Antibody Fv variants against a DUF1540 protein

The target was a DUF1540 domain-containing protein from Clostridium: MAKLNCSVKNCTNNYDSYCCINEIKVVGAQASASEATCCENFQESEDAFTNNIQTPNINLSINCEATNCNHNSNCTCEADYVDINGAWAYECGETKCSSFSCK

The starting Fv, with VH and VL each numbered sequentially: VH: QVQLVQSGAEVKKPGASVKVSCKAFGYTFTSYVIHWVRQAPGQGLEWVGWISTKLGKTNYAQKFQGRVTMTRDTSISTAYMELSRLRSDDTAVYYCARGSSNTDALDIWGQGTMVTVSS VL: DIQMTQSPSSVSASVGDRVTIACRASESILTYLNWYQQRPGKAPQLLIYAASSLYSGVPSRFSGSGSGTDFTLTINSLQPEDFATYYCQQYKSLADTFGGGTKLEIK

Folding the sequences together gives this model.
């Protein structure tokens, strides 16, 4: 479980920099830098007004394909804090795990 | 070398339109967004909007909604900003800048295009 | 709707001085704040991103700090090339906004 801050304000799961789903997946199995990672769960928000029912998570599970990351243990992120960047993203490839730390 | 090169200075009369171009060099154009920021003489920076270069989707500052149109041509790695119904207080240097998801910041700026609106 | 207030609007200082520049947000922006330097007649340049991260090629005499609503840019041992205008920018809201700028002048 990790605390997550996410700047991807155009994601339907984003509420005030928190994520409203309790499990995400970071992809990028061959990543050697943050730029080669992204959040698979990104979904573009079509309606900025529809997030009223969602509950933001303080902590969530992070599955991670990026096995070159120091925080990755058996495809699970063991970092205490994770930052996801992509303040202007319209697709998942424009998001990044900025907490990626190459072995 | 990574750079943004903008079109030359423009002089316009009130009520006209201007279209400023911004050509990208040295990087994959569709991997970064383009912001437009203006600066009136002796004044601070004012955000105009941004465009997703891959998808062509836009987000405009409320002040410019209805007067600004941002487009791009991915085949020539060029972004455009068109501002219509010009007024004297639109006189400014107009910058394009690249938005990076690695930093969530404007890491490369064009040289600026002076647009002068006078009668 | 997030308003950014920079202070002071201008400051005079000498080479070798330590200078701090403040930026205040009208509501919490976490660490979603960037700093830019603009020399006279030039385009702005990225200096600090994510409140405290130094952009590549920026001298280590520059540092950023803060979170929430209160942020500072610090220049240790001011150099002649540092006389410029400095802008903060928030990116937490969909509408990015800049502070009004702080002009750093030679004494």
């Amino acid at each position: 479980m990790a605390k997550l801050n996410c700047s991807v304000k155009n994601c339907t799961n984003n509420y005030d920099s928190y994520c409203c789903i309790n499990e995400i997946k970071v992809v990028g199995a061959q990543a050697s830098a943050s730029e080669a990672t992204c959040c698979e769960n990104f979904q573009e928000s079509e309606d900025a007004f529809t997030n009223n029912i969602q509950t933001p998570n303080i902590n969530l599970s992070i599955n991670c394909e990026a096995t070159n990351c120091n925080h990755n243990s058996n495809c699970t992120c063991e970092a205490d804090y994770v930052d996801i960047n992509g303040a202007w993203a319209y697709e998942c490839g424009e998001t990044k795990c900025s907490s990626f730390s190459c072995k | 070398q990574v750079q943004l090169v903008q079109s030359g200075a423009e002089v316009k009369k009130p009520g006209a339109s201007v279209k400023v171009s911004c050509k990208a060099f040295g990087y994959t154009f569709t991997s970064y967004v383009i912001h437009w920021v203006r600066q009136a003489p002796g004044q601070g920076l004012e955000w105009v909007g941004w465009i997703s270069t891959k998808l062509g989707k836009t987000n405009y500052a409320q002040k410019f909604q209805g007067r600004v149109t941002m487009t791009r041509d991915t085949s020539i790695s060029t972004a455009y900003m068109e501002l219509s119904r010009l007024r004297s207080d639109d006189t400014a240097v107009y910058y394009c800048a690249r938005g990076s998801s690695n930093t969530d910041a404007l890491d490369i700026w064009g040289q600026g295009t002076m647009v002068t609106v006078s009668s | 709707d997030i308003q950014m207030t920079q202070s002071p609007s201008s400051v005079s200082a000498s080479v070798g001085d330590r200078v701090t520049i403040a930026c205040r947000a009208s509501e919490s922006i976490l660490t979603y704040l960037n700093w830019y330097q603009q020399r006279p007649g030039k385009a702005p340049q990225l200096l600090i991103y994510a409140a405290s991260s130094l952009y590549s090629g920026v001298p280590s005499r520059f540092s950023g700090s803060g979170s929430g609503t209160d942020f500072t840019l610090t220049i240790n041992s001011l150099q002649p090339e540092d006389f410029a205008t400095y802008y903060c920018q928030q990116y937490k809201s969909l509408a990015d906004t800049f502070g009004g700028g702080t002009k750093l002048e030679i004494k």

No antibody here was made or tested; all structures and binding effects were predicted.

The first mutant of the starting template changed VH aspartate 104 to leucine and VL leucine 94 to isoleucine. In CDR-H3, the aspartate had hydrogen-bonded to the target's Ser7 and the backbone of Gly86 and Ala87; in CDR-L3, the leucine had rested against target Lys9. The predicted effect on binding was strongly negative. No reliable complex emerged, possibly because a leucine side chain could not replace those hydrogen bonds.

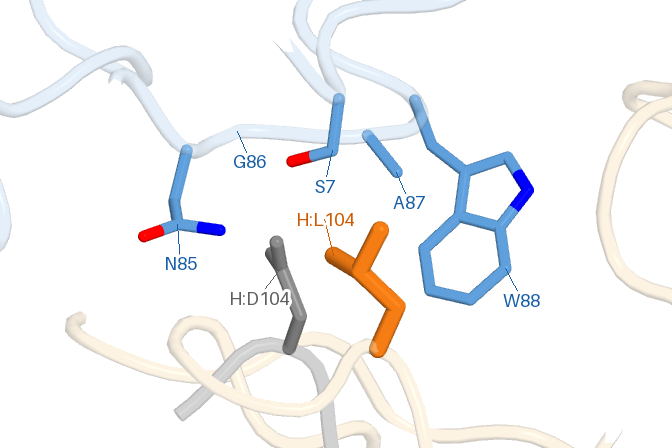
VH aspartate 104 to leucine near target Ser7, Gly86 and Ala87, with the old side chain gray, the new one orange and target residues blue. The close-ups each come from a single predicted structure, whose polar contacts are dashed; the text follows the consensus of the predictions, so the two can differ.

Next, VH asparagine 102 to tryptophan was paired with VL leucine 94 to tryptophan. The CDR-H3 asparagine had hydrogen-bonded to target Glu35 and, through its own backbone, to target Asn85. For this mutant, predicted affinity declined sharply. The binding mode was uncertain, and either bulky ring might have crowded the interface.

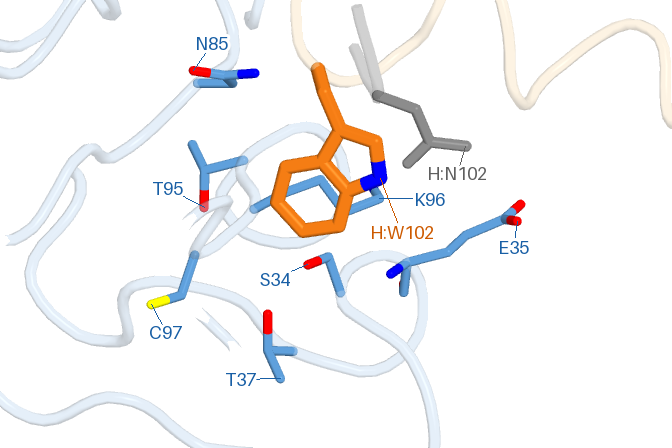
VH asparagine 102 to tryptophan, overlaid on the template pose near target Glu35 and Asn85.

VH tryptophan 50 to leucine altered a CDR-H2 residue that lay against target Trp88 and Tyr90. Once it was in the sequence, expected affinity was far lower. The Fv could not be placed reliably, which suggested that leucine lacked the broad surface needed to span both aromatic rings.

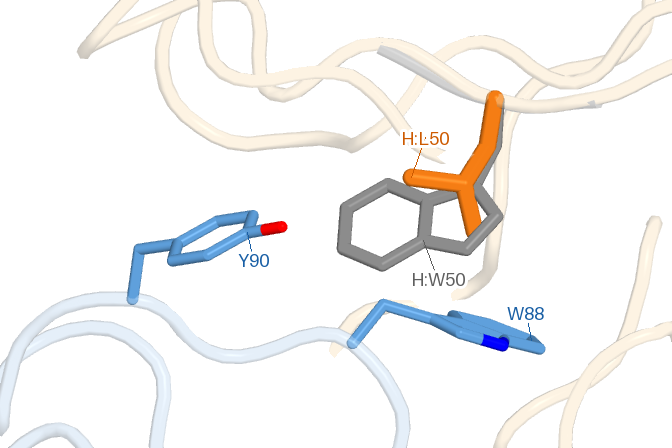
VH tryptophan 50 to leucine, overlaid on the template pose near target Trp88 and Tyr90.

VL serine 93 to aspartate added a charge where the CDR-L3 backbone had hydrogen-bonded to target Lys9. The computed consequence was greatly weakened binding, with no dependable structure. The old contact did not explain this, since aspartate could in principle make the same backbone bond.

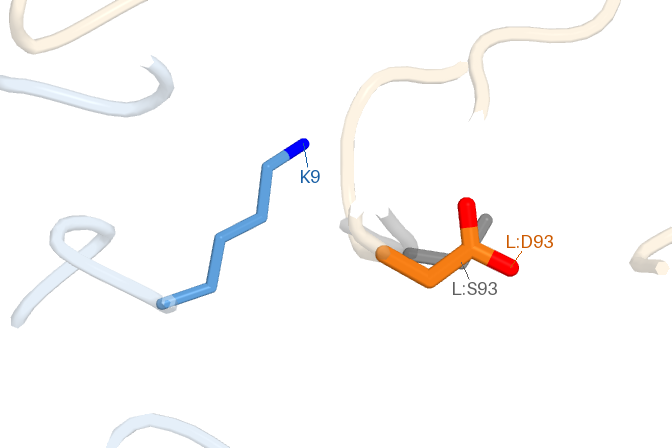
VL serine 93 to aspartate, overlaid on the template pose near target Lys9.

VH valine 33 to alanine came with VH leucine 106 to histidine. The CDR-H1 valine had pressed against target Trp88, which the CDR-H3 leucine only grazed. This pair was predicted to underperform the template by a wide margin. Its contacts were unresolved, but shrinking one side chain and making the other polar may have spoiled the hydrophobic seat for that tryptophan.

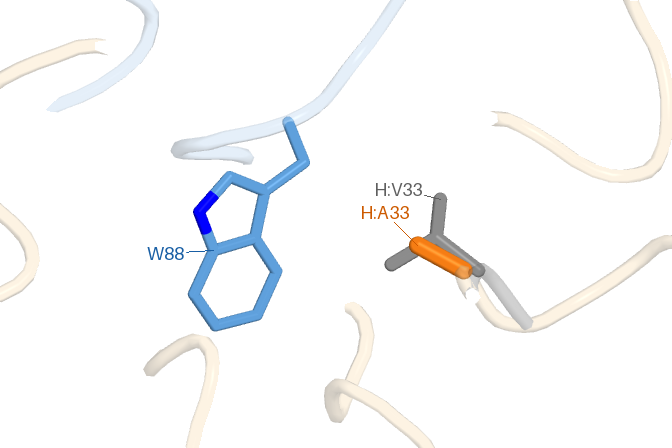
VH valine 33 to alanine, overlaid on the template pose near target Trp88.

Another mutant combined VH lysine 54 to arginine with VH aspartate 104 to phenylalanine. The CDR-H2 lysine had formed a salt bridge with target Glu91, while the aspartate held target Ser7, Gly86 and Ala87. The modelled effect was strongly negative, and no clear pose remained. Since arginine preserved the charge, the aspartate's lost hydrogen bonds seemed the likelier cause, though neither mutation was isolated.

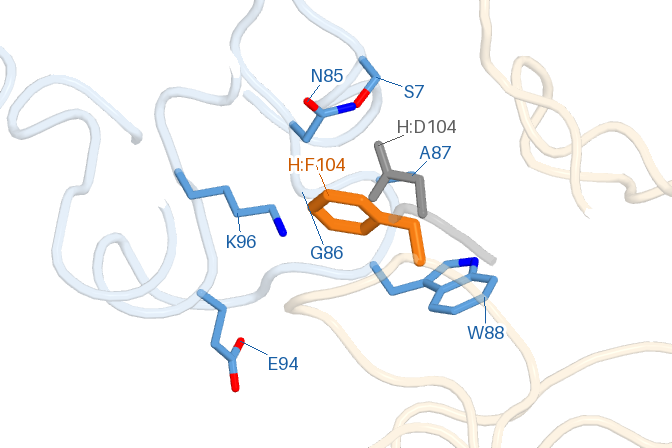
VH aspartate 104 to phenylalanine near target Ser7, Asn85, Gly86 and Ala87.

VH serine 100 to threonine added a methyl group to a CDR-H3 residue that only brushed target Trp88. For this mutant, computed affinity fell steeply, and the complex was poorly defined. So slight a contact offered no explanation; branching close to the backbone may have disturbed the loop.

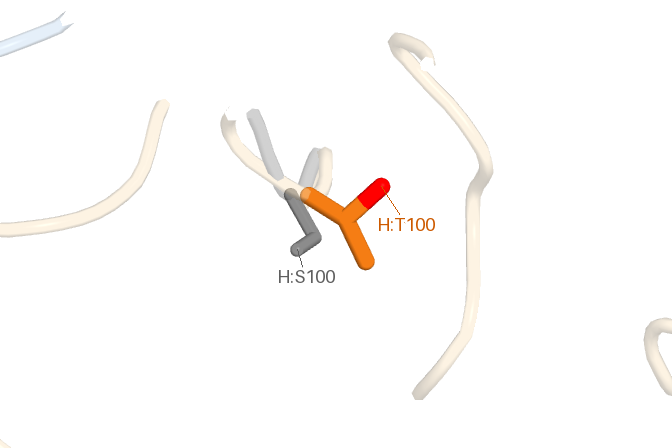
VH serine 100 to threonine, overlaid on the template pose with no target residue near enough to draw.

VH asparagine 102 to glutamine and VL leucine 94 to glycine revisited the partners of target Glu35 and Lys9. With both in place, predicted affinity was about unchanged, and the template was kept. The glutamine lay against Glu35 instead of hydrogen-bonding to it and retained the backbone bond to target Asn85, while the glycine scarcely reached Lys9. Neither original side chain appeared essential.

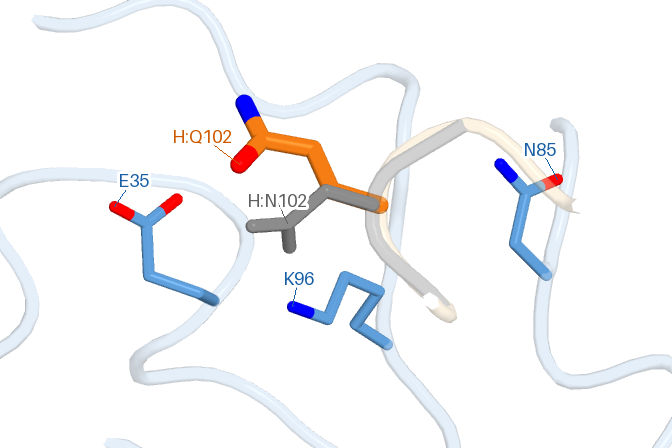
VH asparagine 102 to glutamine near target Glu35, Asn85 and Lys96.

VL leucine 30 to phenylalanine was tried with VL leucine 94 to tyrosine. The former leucine, in CDR-L1, had grazed target Asn5 and Ser17; the latter had leaned on target Lys9. The predicted consequence was strengthened binding, and this mutant became the template. VL Phe30 settled against Asn5, whereas VL Tyr94 only skimmed target Lys9 and Asn10. The phenylalanine's longer reach was a plausible reason, although the mutations were not separated.

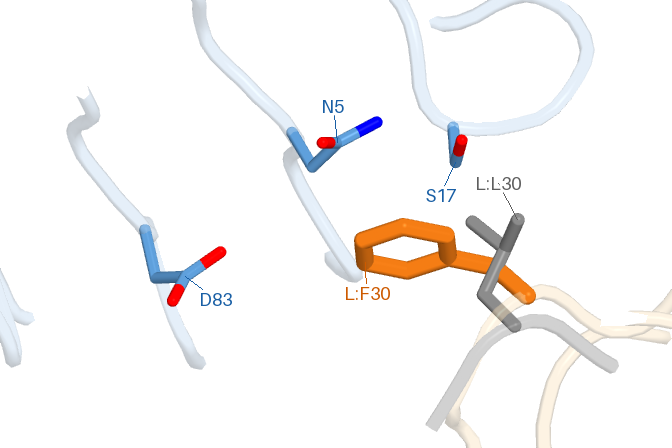
VL leucine 30 to phenylalanine near target Asn5, Ser17 and Asp83.

The following mutant changed VH serine 101 to asparagine and returned VL phenylalanine 30 to leucine. The serine's backbone, in CDR-H3, had bonded to target Asn85, and the ring had covered target Asn5. In the prediction, it fell far short of the template. Without a trustworthy structure, loss of the ring could not be distinguished from a disturbance of CDR-H3.

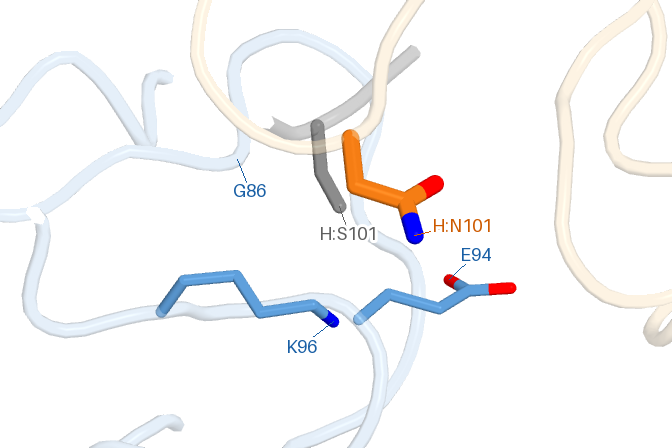
VH serine 101 to asparagine, overlaid on the template pose near target Gly86, Glu94 and Lys96.

VH serine 101 to asparagine was then paired with VH serine 100 to aspartate, at the fringe of target Trp88. The predicted effect was positive, and both mutations entered the template. VH Asp100 remained peripheral, but VH Asn101 lay against target Gly86 and Trp88 and hydrogen-bonded to the backbone of Ala87 and Trp88. Elsewhere, VH Asn102 reached target Lys96, VL Tyr91 left target Ala87, and VL Glu27 approached the like-charged target Asp16. The new bonds probably helped, but the preceding mutant suggested that any benefit depended on VH Asp100, VL Phe30 or both.

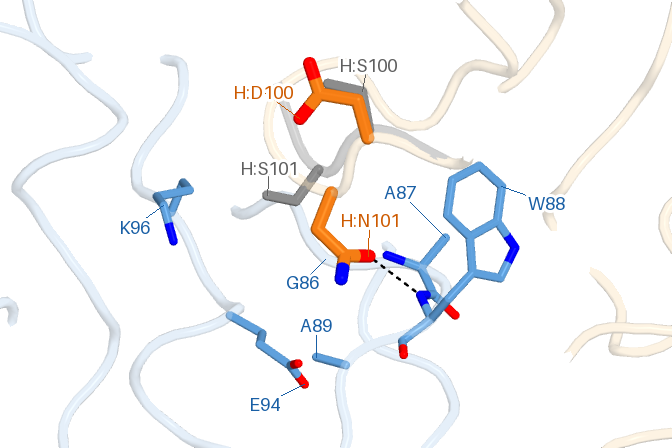
VH serine 101 to asparagine and serine 100 to aspartate near target Gly86, Ala87 and Trp88.

VH alanine 105 to isoleucine accompanied VL aspartate 96 to tryptophan. The CDR-H3 alanine had lightly touched target Trp88; the CDR-L3 aspartate had hydrogen-bonded to that residue and formed a salt bridge with target Lys9. For this mutant, modelled affinity declined greatly, with no convincing complex. Lost polar contacts, added bulk or both could have been responsible.

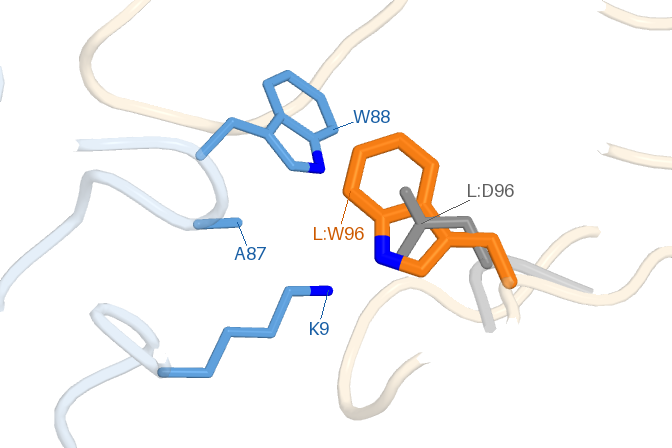
VL aspartate 96 to tryptophan, overlaid on the template pose near target Lys9, Ala87 and Trp88.

VH aspartate 100 to threonine and VH aspartate 104 to serine replaced two acids, one at the edge of target Trp88 and the other bonded to target Ser7, Gly86 and Ala87. Once both were present, expected affinity was much lower and the pose uncertain. Serine was probably too short to reproduce those bonds, but threonine at VH position 100 had already fared badly alone.

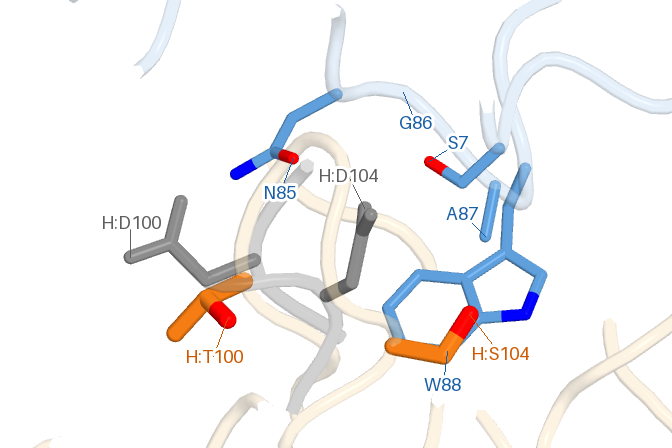
VH aspartate 104 to serine and aspartate 100 to threonine, overlaid on the template pose near target Ser7 and Asn85 through Trp88.

VH aspartate 104 to leucine reappeared alongside VL tyrosine 94 to threonine. In this template, the tyrosine lay along target Lys9 and hydrogen-bonded to its backbone. The computed consequence was severely weakened binding, and no contacts could be assigned. Because a mutant with glycine at VL position 94 had been tolerated, suspicion again fell on the missing aspartate.

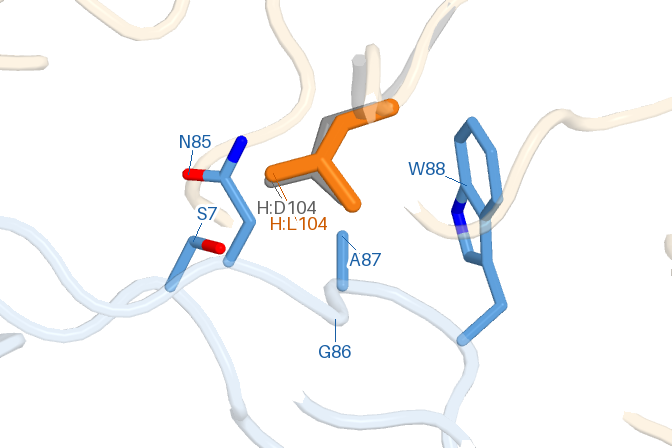
VH aspartate 104 to leucine, overlaid on the template pose near target Ser7, Gly86 and Ala87.

VH alanine 105 to tyrosine enlarged a side chain that just reached target Trp88. This mutant was predicted to trail the template badly. It had no well-defined pose, perhaps because there was little room at this point in CDR-H3.

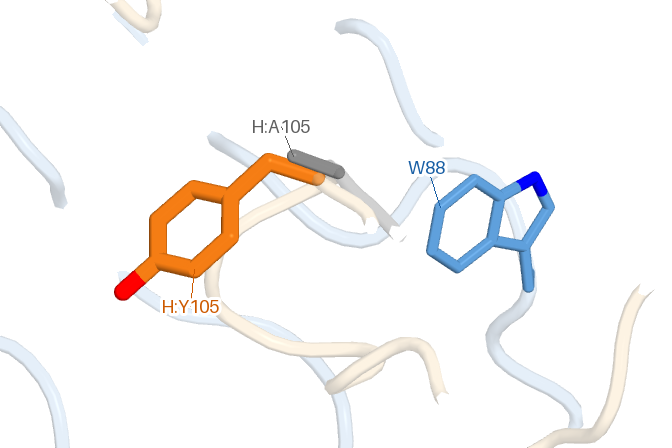
VH alanine 105 to tyrosine near target Trp88.

VL tyrosine 94 to leucine restored the starting residue beside target Lys9. The predicted effect was roughly neutral, and the template kept its tyrosine. Leucine still rested against the lysine but made no hydrogen bond, implying that this bond mattered little and that the earlier VL gain owed more to VL Phe30.

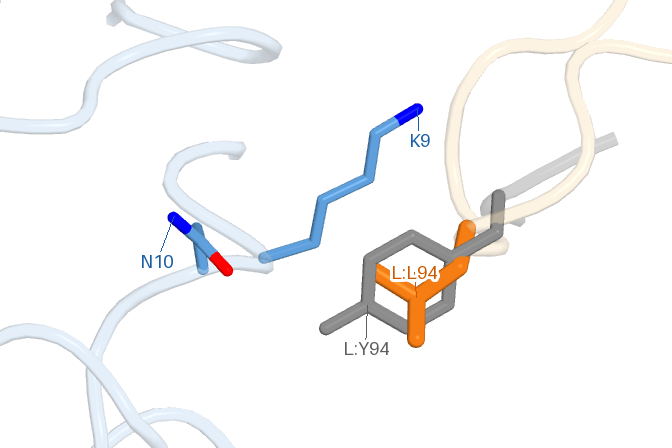
VL tyrosine 94 to leucine near target Lys9 and Asn10.

VH serine 52 to glycine was combined with VH alanine 105 to leucine. The CDR-H2 serine had sat against target Tyr90, and the alanine near target Trp88. For this mutant, predicted affinity dropped sharply, leaving no reliable model. Crowding at VH position 105 would have fitted the earlier results, although glycine might also have loosened CDR-H2.

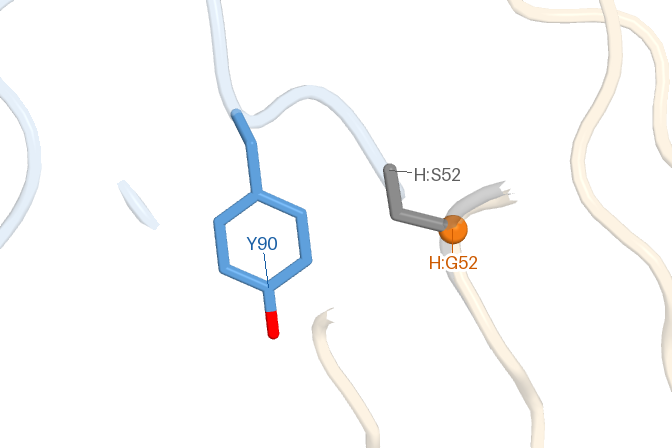
VH serine 52 to glycine, overlaid on the template pose near target Tyr90.

VH asparagine 101 to tyrosine replaced the residue bonded to the backbone of target Ala87 and Trp88. Once it was in the sequence, predicted affinity was higher, and the mutation was kept. The tyrosine lay against target Trp88, Ala89 and Glu94, hydrogen-bonded to Glu94, and made a backbone-to-backbone bond with target Gly86. VH Asp104 also closed against Gly86, while VH Asn102 left target Lys96. A broad ring with a polar tip apparently more than repaid the lost bonds.

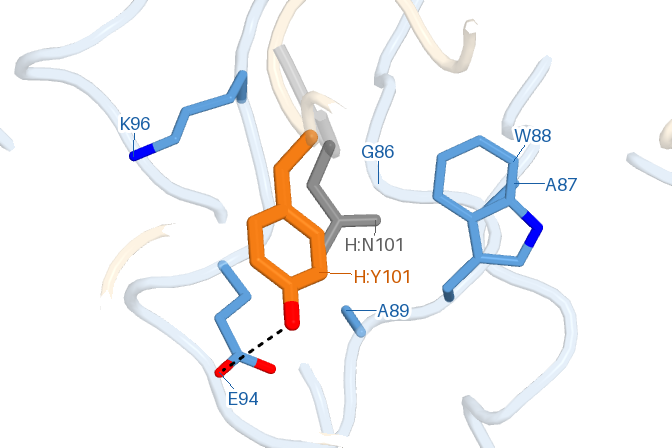
VH asparagine 101 to tyrosine near target Gly86, Trp88, Ala89 and Glu94.

This mutant was the best overall and was predicted to bind far better than the start, with a confidently modelled interface. It carried VH Asp100, VH Tyr101, VL Phe30 and VL Tyr94: VH: QVQLVQSGAEVKKPGASVKVSCKAFGYTFTSYVIHWVRQAPGQGLEWVGWISTKLGKTNYAQKFQGRVTMTRDTSISTAYMELSRLRSDDTAVYYCARGDYNTDALDIWGQGTMVTVSS VL: DIQMTQSPSSVSASVGDRVTIACRASESIFTYLNWYQQRPGKAPQLLIYAASSLYSGVPSRFSGSGSGTDFTLTINSLQPEDFATYYCQQYKSYADTFGGGTKLEIK

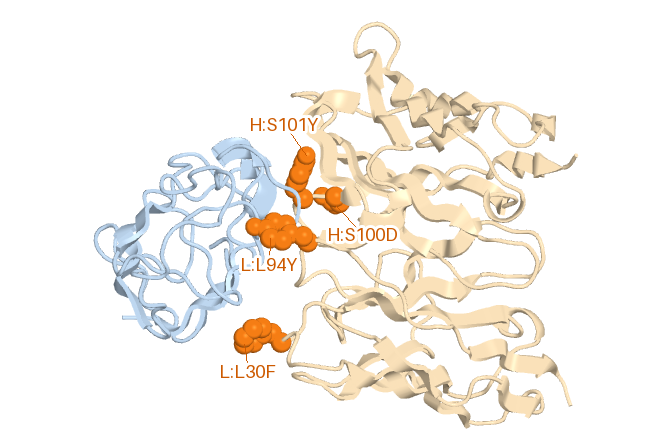
The final complex, with the target pale blue, the Fv pale orange and side chains that differ from the start as orange spheres.

The predictions favored a binder that surrounded target Trp88 and Tyr90, using a large aromatic at VH position 50, supported by VH Val33 and His35, and a tyrosine at VH position 101 that also reached target Glu94. They favored aspartate at VH position 104, for target Ser7 and the Gly86 and Ala87 backbone, and at VL position 96, for target Lys9 and Trp88, along with phenylalanine at VL position 30 against target Asn5. Those three preferences rested on paired mutations. VH Lys54 and Lys57 supplied salt bridges to target Glu91 and Glu44, though their value was never isolated.

VL position 94 accepted leucine, tyrosine or glycine, and VH position 102 either amide. The predictions argued against replacing VH Asp104, shrinking VH Trp50, enlarging VH Ala105, or placing threonine at VH position 100 or aspartate at VL position 93. Even residues that hardly touched this target could be tightly constrained.